User: The site on this GLPGLI family protein from Chryseobacterium mixes greasy side chains with acids, bases and amides. How can a 71-residue minibinder cover the greasy parts without stranding polar groups away from water?

The target sequence is: MKKILYSFLLFSSVTLFAQQKNPAVKFAVADNAIGTVELFNTTTIKNLMQVSKVYNNPASFPQSLQKYSSVFTKGITEYKFKNGQNPFDKMALSEINVQYNIPADNPVFIEGYEFTDTSALIYPQIRKKMEVKDYNGKKTLFIYTTE

The starting binder is: QPFSREVLIELIRIHLEDFRYAQRYAREHFRDYRRRGGHDDDYDRQRELYRRYFRRRRRRILQLILMLQQQ

Modelled complex:
């Protein structure tokens, strides 16, 4: 392989990391807020939760999840807290943006998935790593759910 | 049903981990902001939002600890 071609492939790989969706992440929803299957299946916590429904693709989403159809293209698992007891706090993406000196409406990436509606609520416990980068000329928050 | 002691302990650990992470990030964020010579109304507003977030998080952790003590 020629040095020029090898250098081009390395450069392309680096840029793809900043924009690439992570296919391994499994998003979940509970009490109108976004989490992950990994969070809700944590050994101690899974006993507080139960799977309510599995939506395998966006076409099957109820109206309450339709705003996520362009993000959760592989579907989403809905959980409910047993006995209606939700022990977790929820935060809007817009609130997180403002706390990090980012305009409230700027998109937020979670595992490479772009959330343009920053009124979306998340479970902040999914944040294992965060980066602030310029994306398309905008100061943009990138959240990763694994370290 | 109330949370078991094991669940309460794990919830406290999870909330403490999130609190420590957010605190570390906020400290680095405001340190970088000051290095750039910025101290304005937006800086003060952001600091107040962080203080409110941490107060809310501390209150939640305390509630879980009180529930554990009632077990």
């Amino acid at each position: 392989m020629k040095k020029i071609l090898y250098s081009f492939l390395l450069f392309s790989s680096v840029t793809l990391f900043a924009q690439q969706k992570n296919p391994a992440v499994k998003f979940a929803v509970a009490d109108n807020a976004i989490g992950t299957v990994e969070l809700f299946n944590t050994t101690t916590i899974k006993n507080l939760m139960q799977v309510s429904k599995v939506y395998n693709n966006p076409a099957s989403f109820p109206q309450s999840l339709q705003k996520y159809s362009s993000v959760f293209t592989k579907g989403i698992t809905e959980y409910k807290f047993k006995n209606g007891q939700n022990p977790f706090d929820k935060m809007a993406l817009s609130e997180i943006n403002v706390q990090y000196n980012i305009p409230a409406d700027n998109p937020v990436f979670i595992e490479g998935y772009e959330f343009t509606d920053t009124s979306a609520l998340i479970y902040p416990q999914i944040r294992k790593k965060m980066e602030v980068k310029d994306y398309n000329g905008k100061k943009t928050l990138f959240i990763y759910t694994t370290e | 049903q109330p949370f078991s002691r094991e669940v309460l302990i794990e919830l406290i650990r999870i909330h403490l981990e999130d609190f420590r992470y957010a605190q570390r990030y906020a400290r680095e964020h405001f340190r970088d902001y000051r290095r750039r010579g910025g101290h304005d109304d937006d800086y003060d507003r952001q600091r107040e939002l962080y203080r409110r977030y941490f107060r809310r998080r501390r209150r939640r952790i305390l509630q879980l600890i009180l529930m554990l003590q009632q077990q």

Model: Each candidate probes that by editing the parent sequence, the best design so far. Nothing is measured in a lab: structures and outcomes alike are computed predictions. At the start, the model cannot place the binder on the target with confidence.

User: What does E6D+R45Y do?

Model: The predicted effect is neutral. The pair shortens an acid in the binder's first helix and swaps a positive charge for a ring in its second. The placement stays uncertain, so there are no reliable contacts to compare.

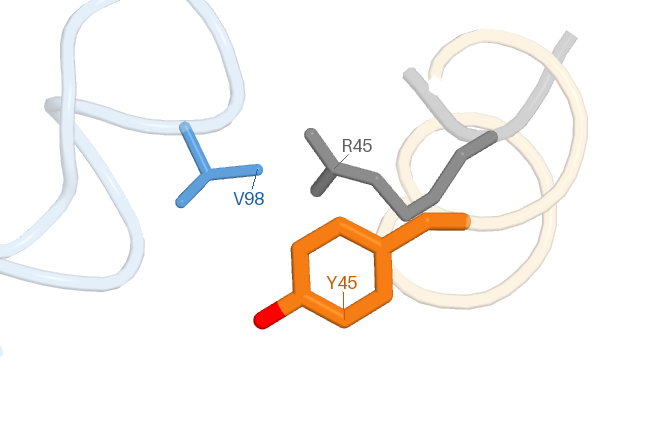
R45Y near the target's V98, with the old side chain in gray, the new in orange and target residues in blue. Dashes in these pictures mark polar contacts in a single prediction; the discussion ignores those that don't recur across predictions.

User: What about D18F, in the first helix?

Model: Predicted binding is weaker. A small acid becomes a bulky hydrophobic ring, but neither version docks convincingly, so contacts cannot explain the drop.

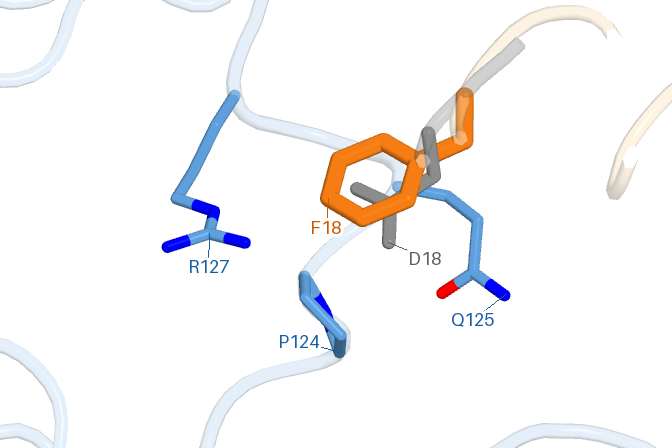
D18F near the target's P124, Q125 and R127.

User: And Y50F, in the second helix?

Model: Computed binding is about the same. The ring loses its hydroxyl, and the binder still has no settled position.

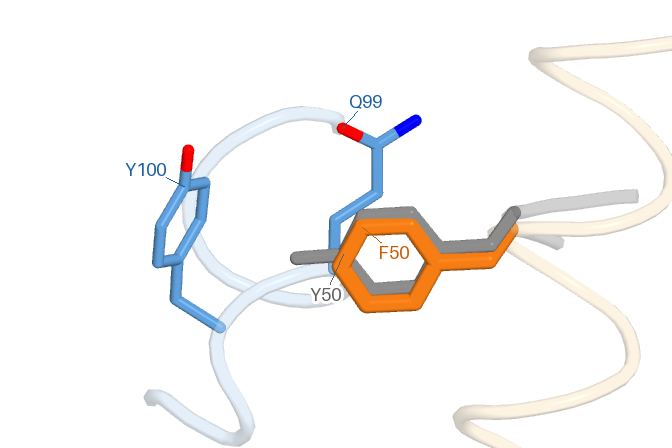
Y50F near the target's Q99 and Y100.

User: How does R60L fare?

Model: It is disfavored by the calculation. Leucine removes a positive charge and hydrogen bond donors from the second helix, though without a dependable complex the cause is unclear.

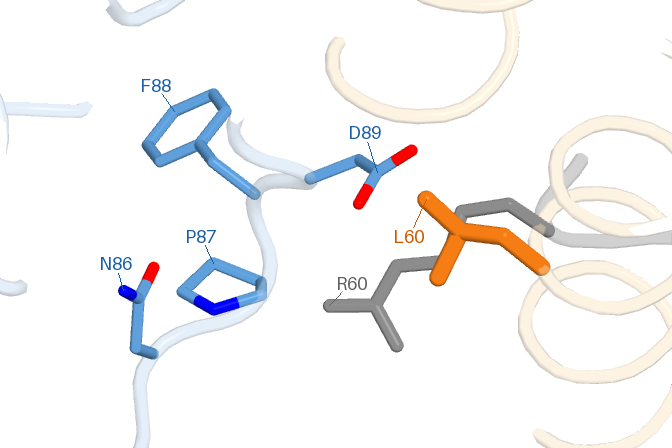
R60L near the target's P87, F88 and D89.

User: What happens with Y21F?

Model: Predicted binding is far stronger, and this becomes the parent sequence. The previously unplaced binder now docks, with F21 in its first helix lying against the target's R127, K128, K129 and M130. Arginine and lysine have long hydrocarbon stems which, together with methionine, can support a nonpolar ring. Tyrosine's hydroxyl may be costly to bury there.

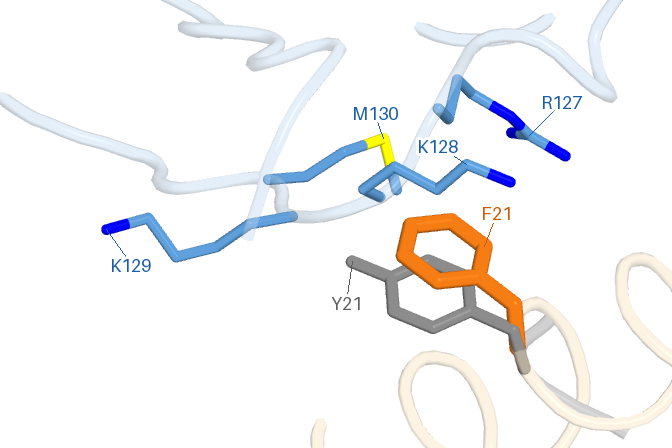
Y21F beside the target's R127, K128, K129 and M130.

User: What does H15I+R60E do?

Model: Computed binding goes down sharply, and the docking becomes unreliable again. In the parent sequence, H15 and R60 both hydrogen bond to the backbone of the target's P87. H15 also rests on the target's F88, while R60 forms a salt bridge with its D89. Isoleucine's side chain cannot hydrogen bond, and glutamate would likely repel D89, but the blame cannot be divided.

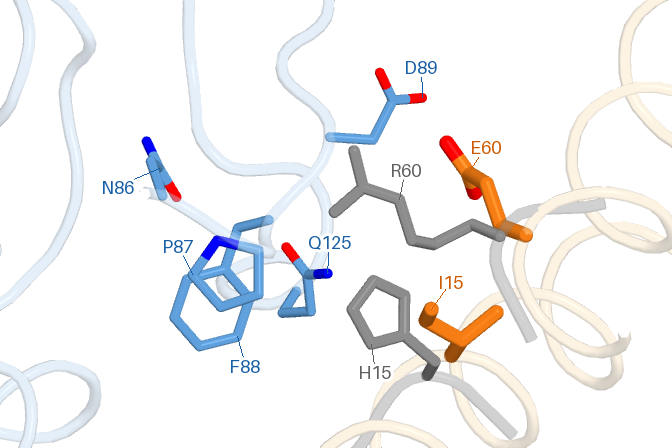
H15I+R60E near the target's P87, F88, D89 and Q125.

User: What about Y25F+R56Q?

Model: The predicted effect is negative. In the first helix, F25 keeps tyrosine's packing against the target's Y100 and M130 but loses the hydrogen bond to the M130 backbone. In the second, Q56 gives up the salt bridge to the target's E95 and finds no lasting partner. Either loss could matter, as could contacts that disappear elsewhere, including the binder's H29 against the target's Y100.

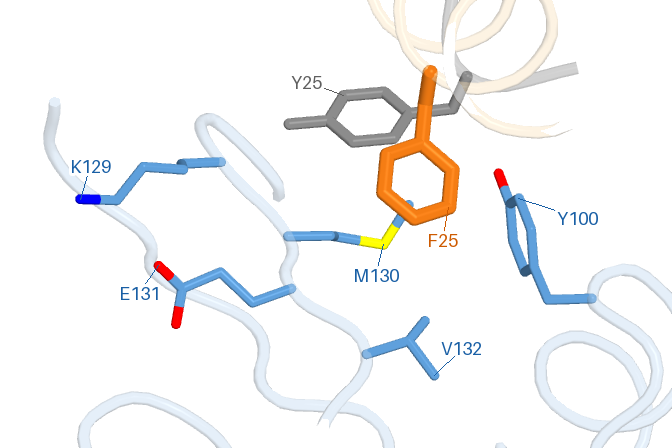
Y25F near the target's Y100, K129 and M130.

User: And Y25E?

Model: This edit is predicted to be advantageous and joins Y21F in the parent sequence. Glutamate still touches the target's M130, but exchanges the backbone hydrogen bond there for one to the target's Y100. A ring is apparently unnecessary, and an acid may suit the neighborhood of the target's basic R127, K128 and K129, although it forms no salt bridge.

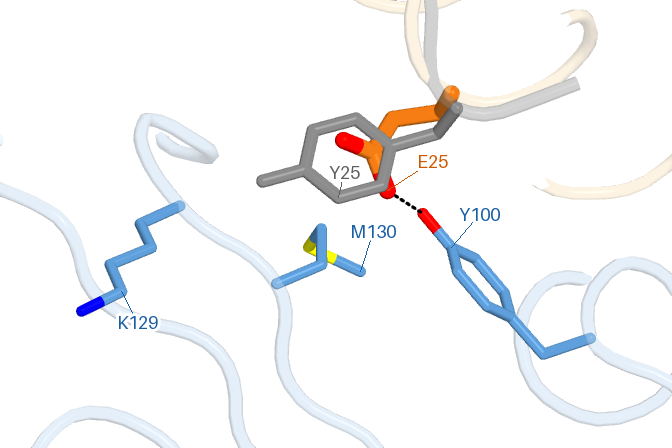
Y25E near the target's Y100, K129 and M130.

User: How does R60K fare?

Model: It is predicted to be tolerated, with no gain, so R60 stays. Lysine keeps the hydrogen bond to the target's P87 backbone and the contact with D89, but not the salt bridge. Given the leucine and glutamate candidates, a positively charged donor may matter more than that particular bridge.

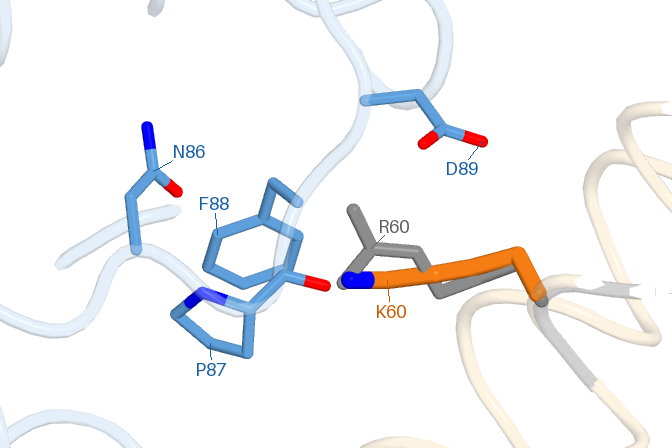
R60K beside the target's P87, F88 and D89.

User: What does P2Q do?

Model: Predicted binding is essentially unchanged. Neither residue in this terminal loop holds a contact with the target. The binder's neighboring F3 loses touch with the target's Q85, at no apparent cost.

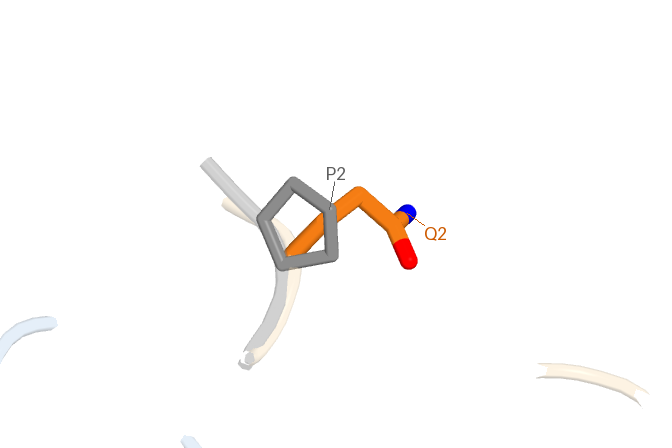
P2Q, with no target residue close enough to draw.

User: What happens with E25R?

Model: Predicted binding is much weaker. Arginine also hydrogen bonds to the target's Y100, and lies against it, but leaves M130. Elsewhere, the binder's D18 parts from the target's Q125, and its H29 from Y100. A hydrogen bond to Y100 is evidently insufficient, and the reversed charge near a basic stretch of the target is a plausible culprit.

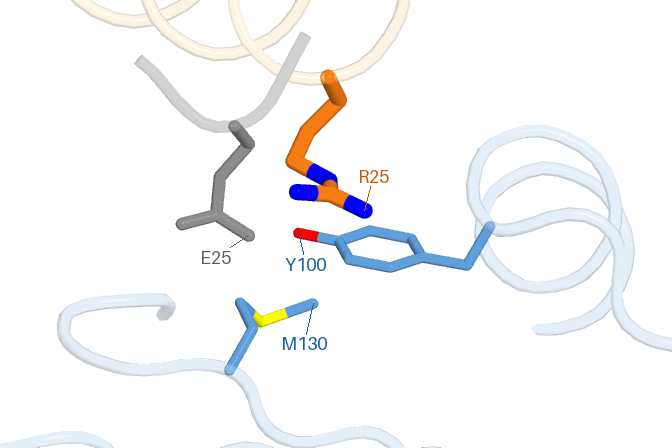
E25R near the target's Y100 and M130.

User: And F3L+F21V?

Model: The calculation strongly disfavors the pair, and the binder loses its defined position. In the parent sequence, F3 covers the target's L48, Q85 and P87, while F21 spans its R127 through M130. Smaller aliphatic side chains probably cover these surfaces less well, though neither edit is isolated.

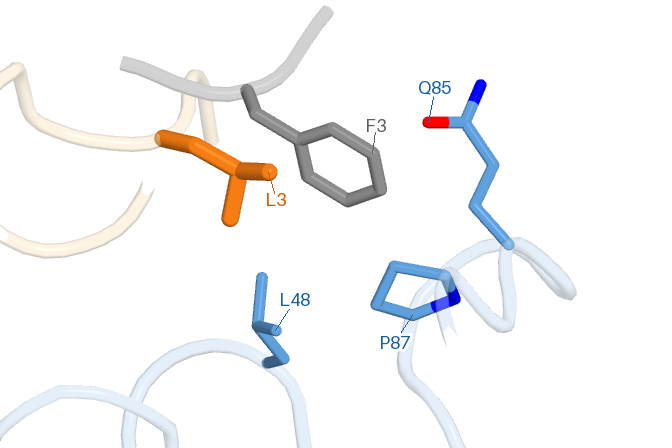
F3L near the target's L48, Q85 and P87.

User: What about E25W+D42E?

Model: The pair is predicted to be very damaging. W25 sits against the target's Y100 and M130 without glutamate's hydrogen bond or charge. Position 42, in the second helix, only grazes the target's N101 with either acid. The larger chemical change is at 25, which makes it the likelier cause, but D42E cannot be excluded.

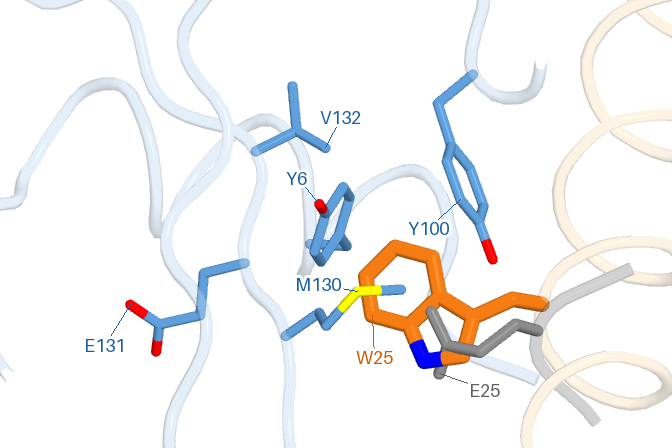
E25W near the target's Y100, M130, E131 and V132.

User: How does L49V+Y50H fare?

Model: Computed binding goes up, and both edits enter the parent sequence. In the second helix, L49 touches only the target's V98, whereas V49 meets E95, V98 and Q99. H50 stays against the target's Q99 but drops tyrosine's hydrogen bond to its backbone, which the binder's H29 now engages. The binder's H15 gains a hydrogen bond to the target's Q125, and its R57 escapes a like-charge encounter with the target's R127, although R56 loses its salt bridge to E95. Smaller side chains may let the helices settle better, but the credit belongs to the pair.

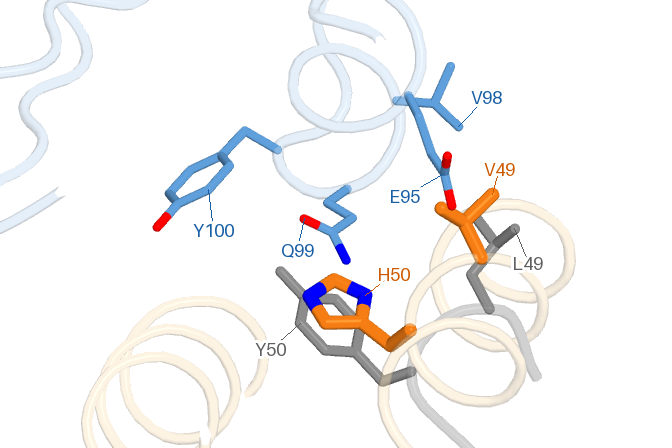
L49V+Y50H beside the target's E95, V98, Q99 and Y100.

User: What does A22H do?

Model: The predicted effect is strongly negative. Alanine, in the first helix, just brushes the target's R127, and histidine adds only a glancing contact with its Q99. Although some contacts form elsewhere, the binder's H15 and H29 lose their hydrogen bonds to the target's Q125 and Q99. The larger side chain probably disturbs the fit of its neighbors.

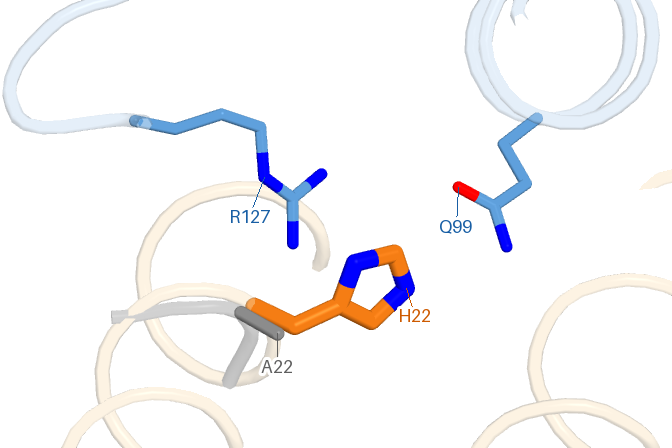
A22H near the target's Q99 and R127.

User: And I14E?

Model: Computed binding holds about level, so I14 stays. In the first helix, isoleucine touches the target's I45 and Q125, while glutamate keeps only Q125. The binder's E10 also leaves the target's T42 and I45. New hydrogen bonds from the binder's Q46 and H50 to the target's backbone at V98 and Q99 may compensate.

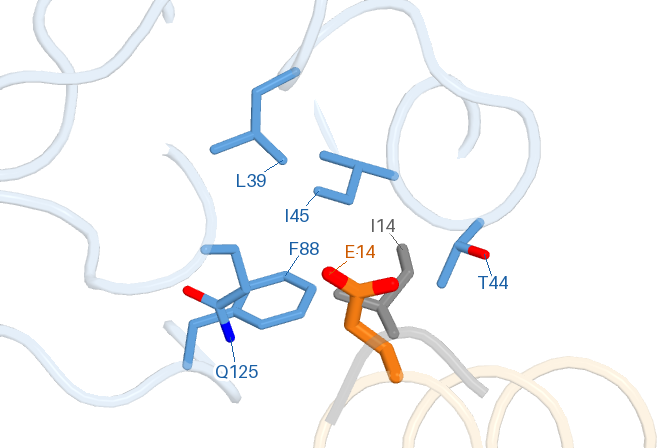
I14E near the target's I45, F88 and Q125.

User: Which design comes out best overall?

Model: The one carrying Y21F+Y25E+L49V+Y50H, with a confidently modelled interface and far stronger predicted binding than the start.

Its sequence is: QPFSREVLIELIRIHLEDFRFAQREAREHFRDYRRRGGHDDDYDRQREVHRRYFRRRRRRILQLILMLQQQ

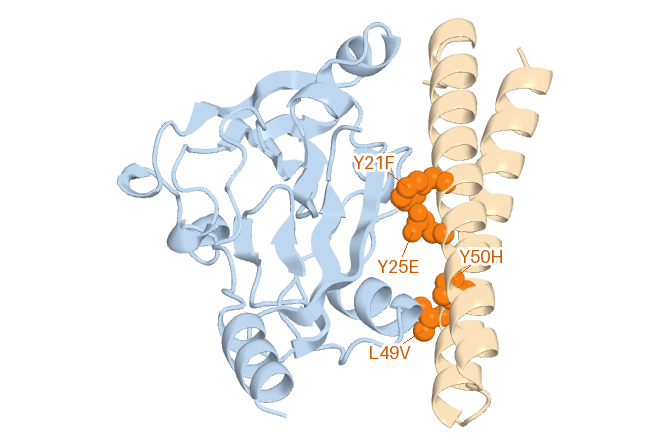
The whole final complex, with the target pale blue, the binder pale orange and side chains that differ from the start as orange spheres.

User: What does this target want from a binder?

Model: The predictions most clearly favor phenylalanine at binder position 21, against the target's R127 through M130. Beside it, they favor a small residue at 22 and glutamate at 25, hydrogen bonded to the target's Y100. The compact V49 and H50 are favored together against the target's helix around V98 and Q99.

The modelled interface also uses the binder's F3, V7 and L11 to cover the target's hydrophobic I45, L48, P87 and F88, though none is varied alone. The binder's H15 hydrogen bonds to the target's P87 and Q125, D18 pairs with the target's R127, and R57 and R60 pair with its D89. Lysine also serves at 60, and positions 2 and 14 tolerate the polar replacements tried.

The calculations argue against tyrosine at 21, histidine at 22 and arginine at 25. Less certainly, because the evidence comes from paired edits or undocked designs, they disfavor shrinking F3 and F21 together, tryptophan at 25, and giving up the acid at 18 or the positive charge at 60.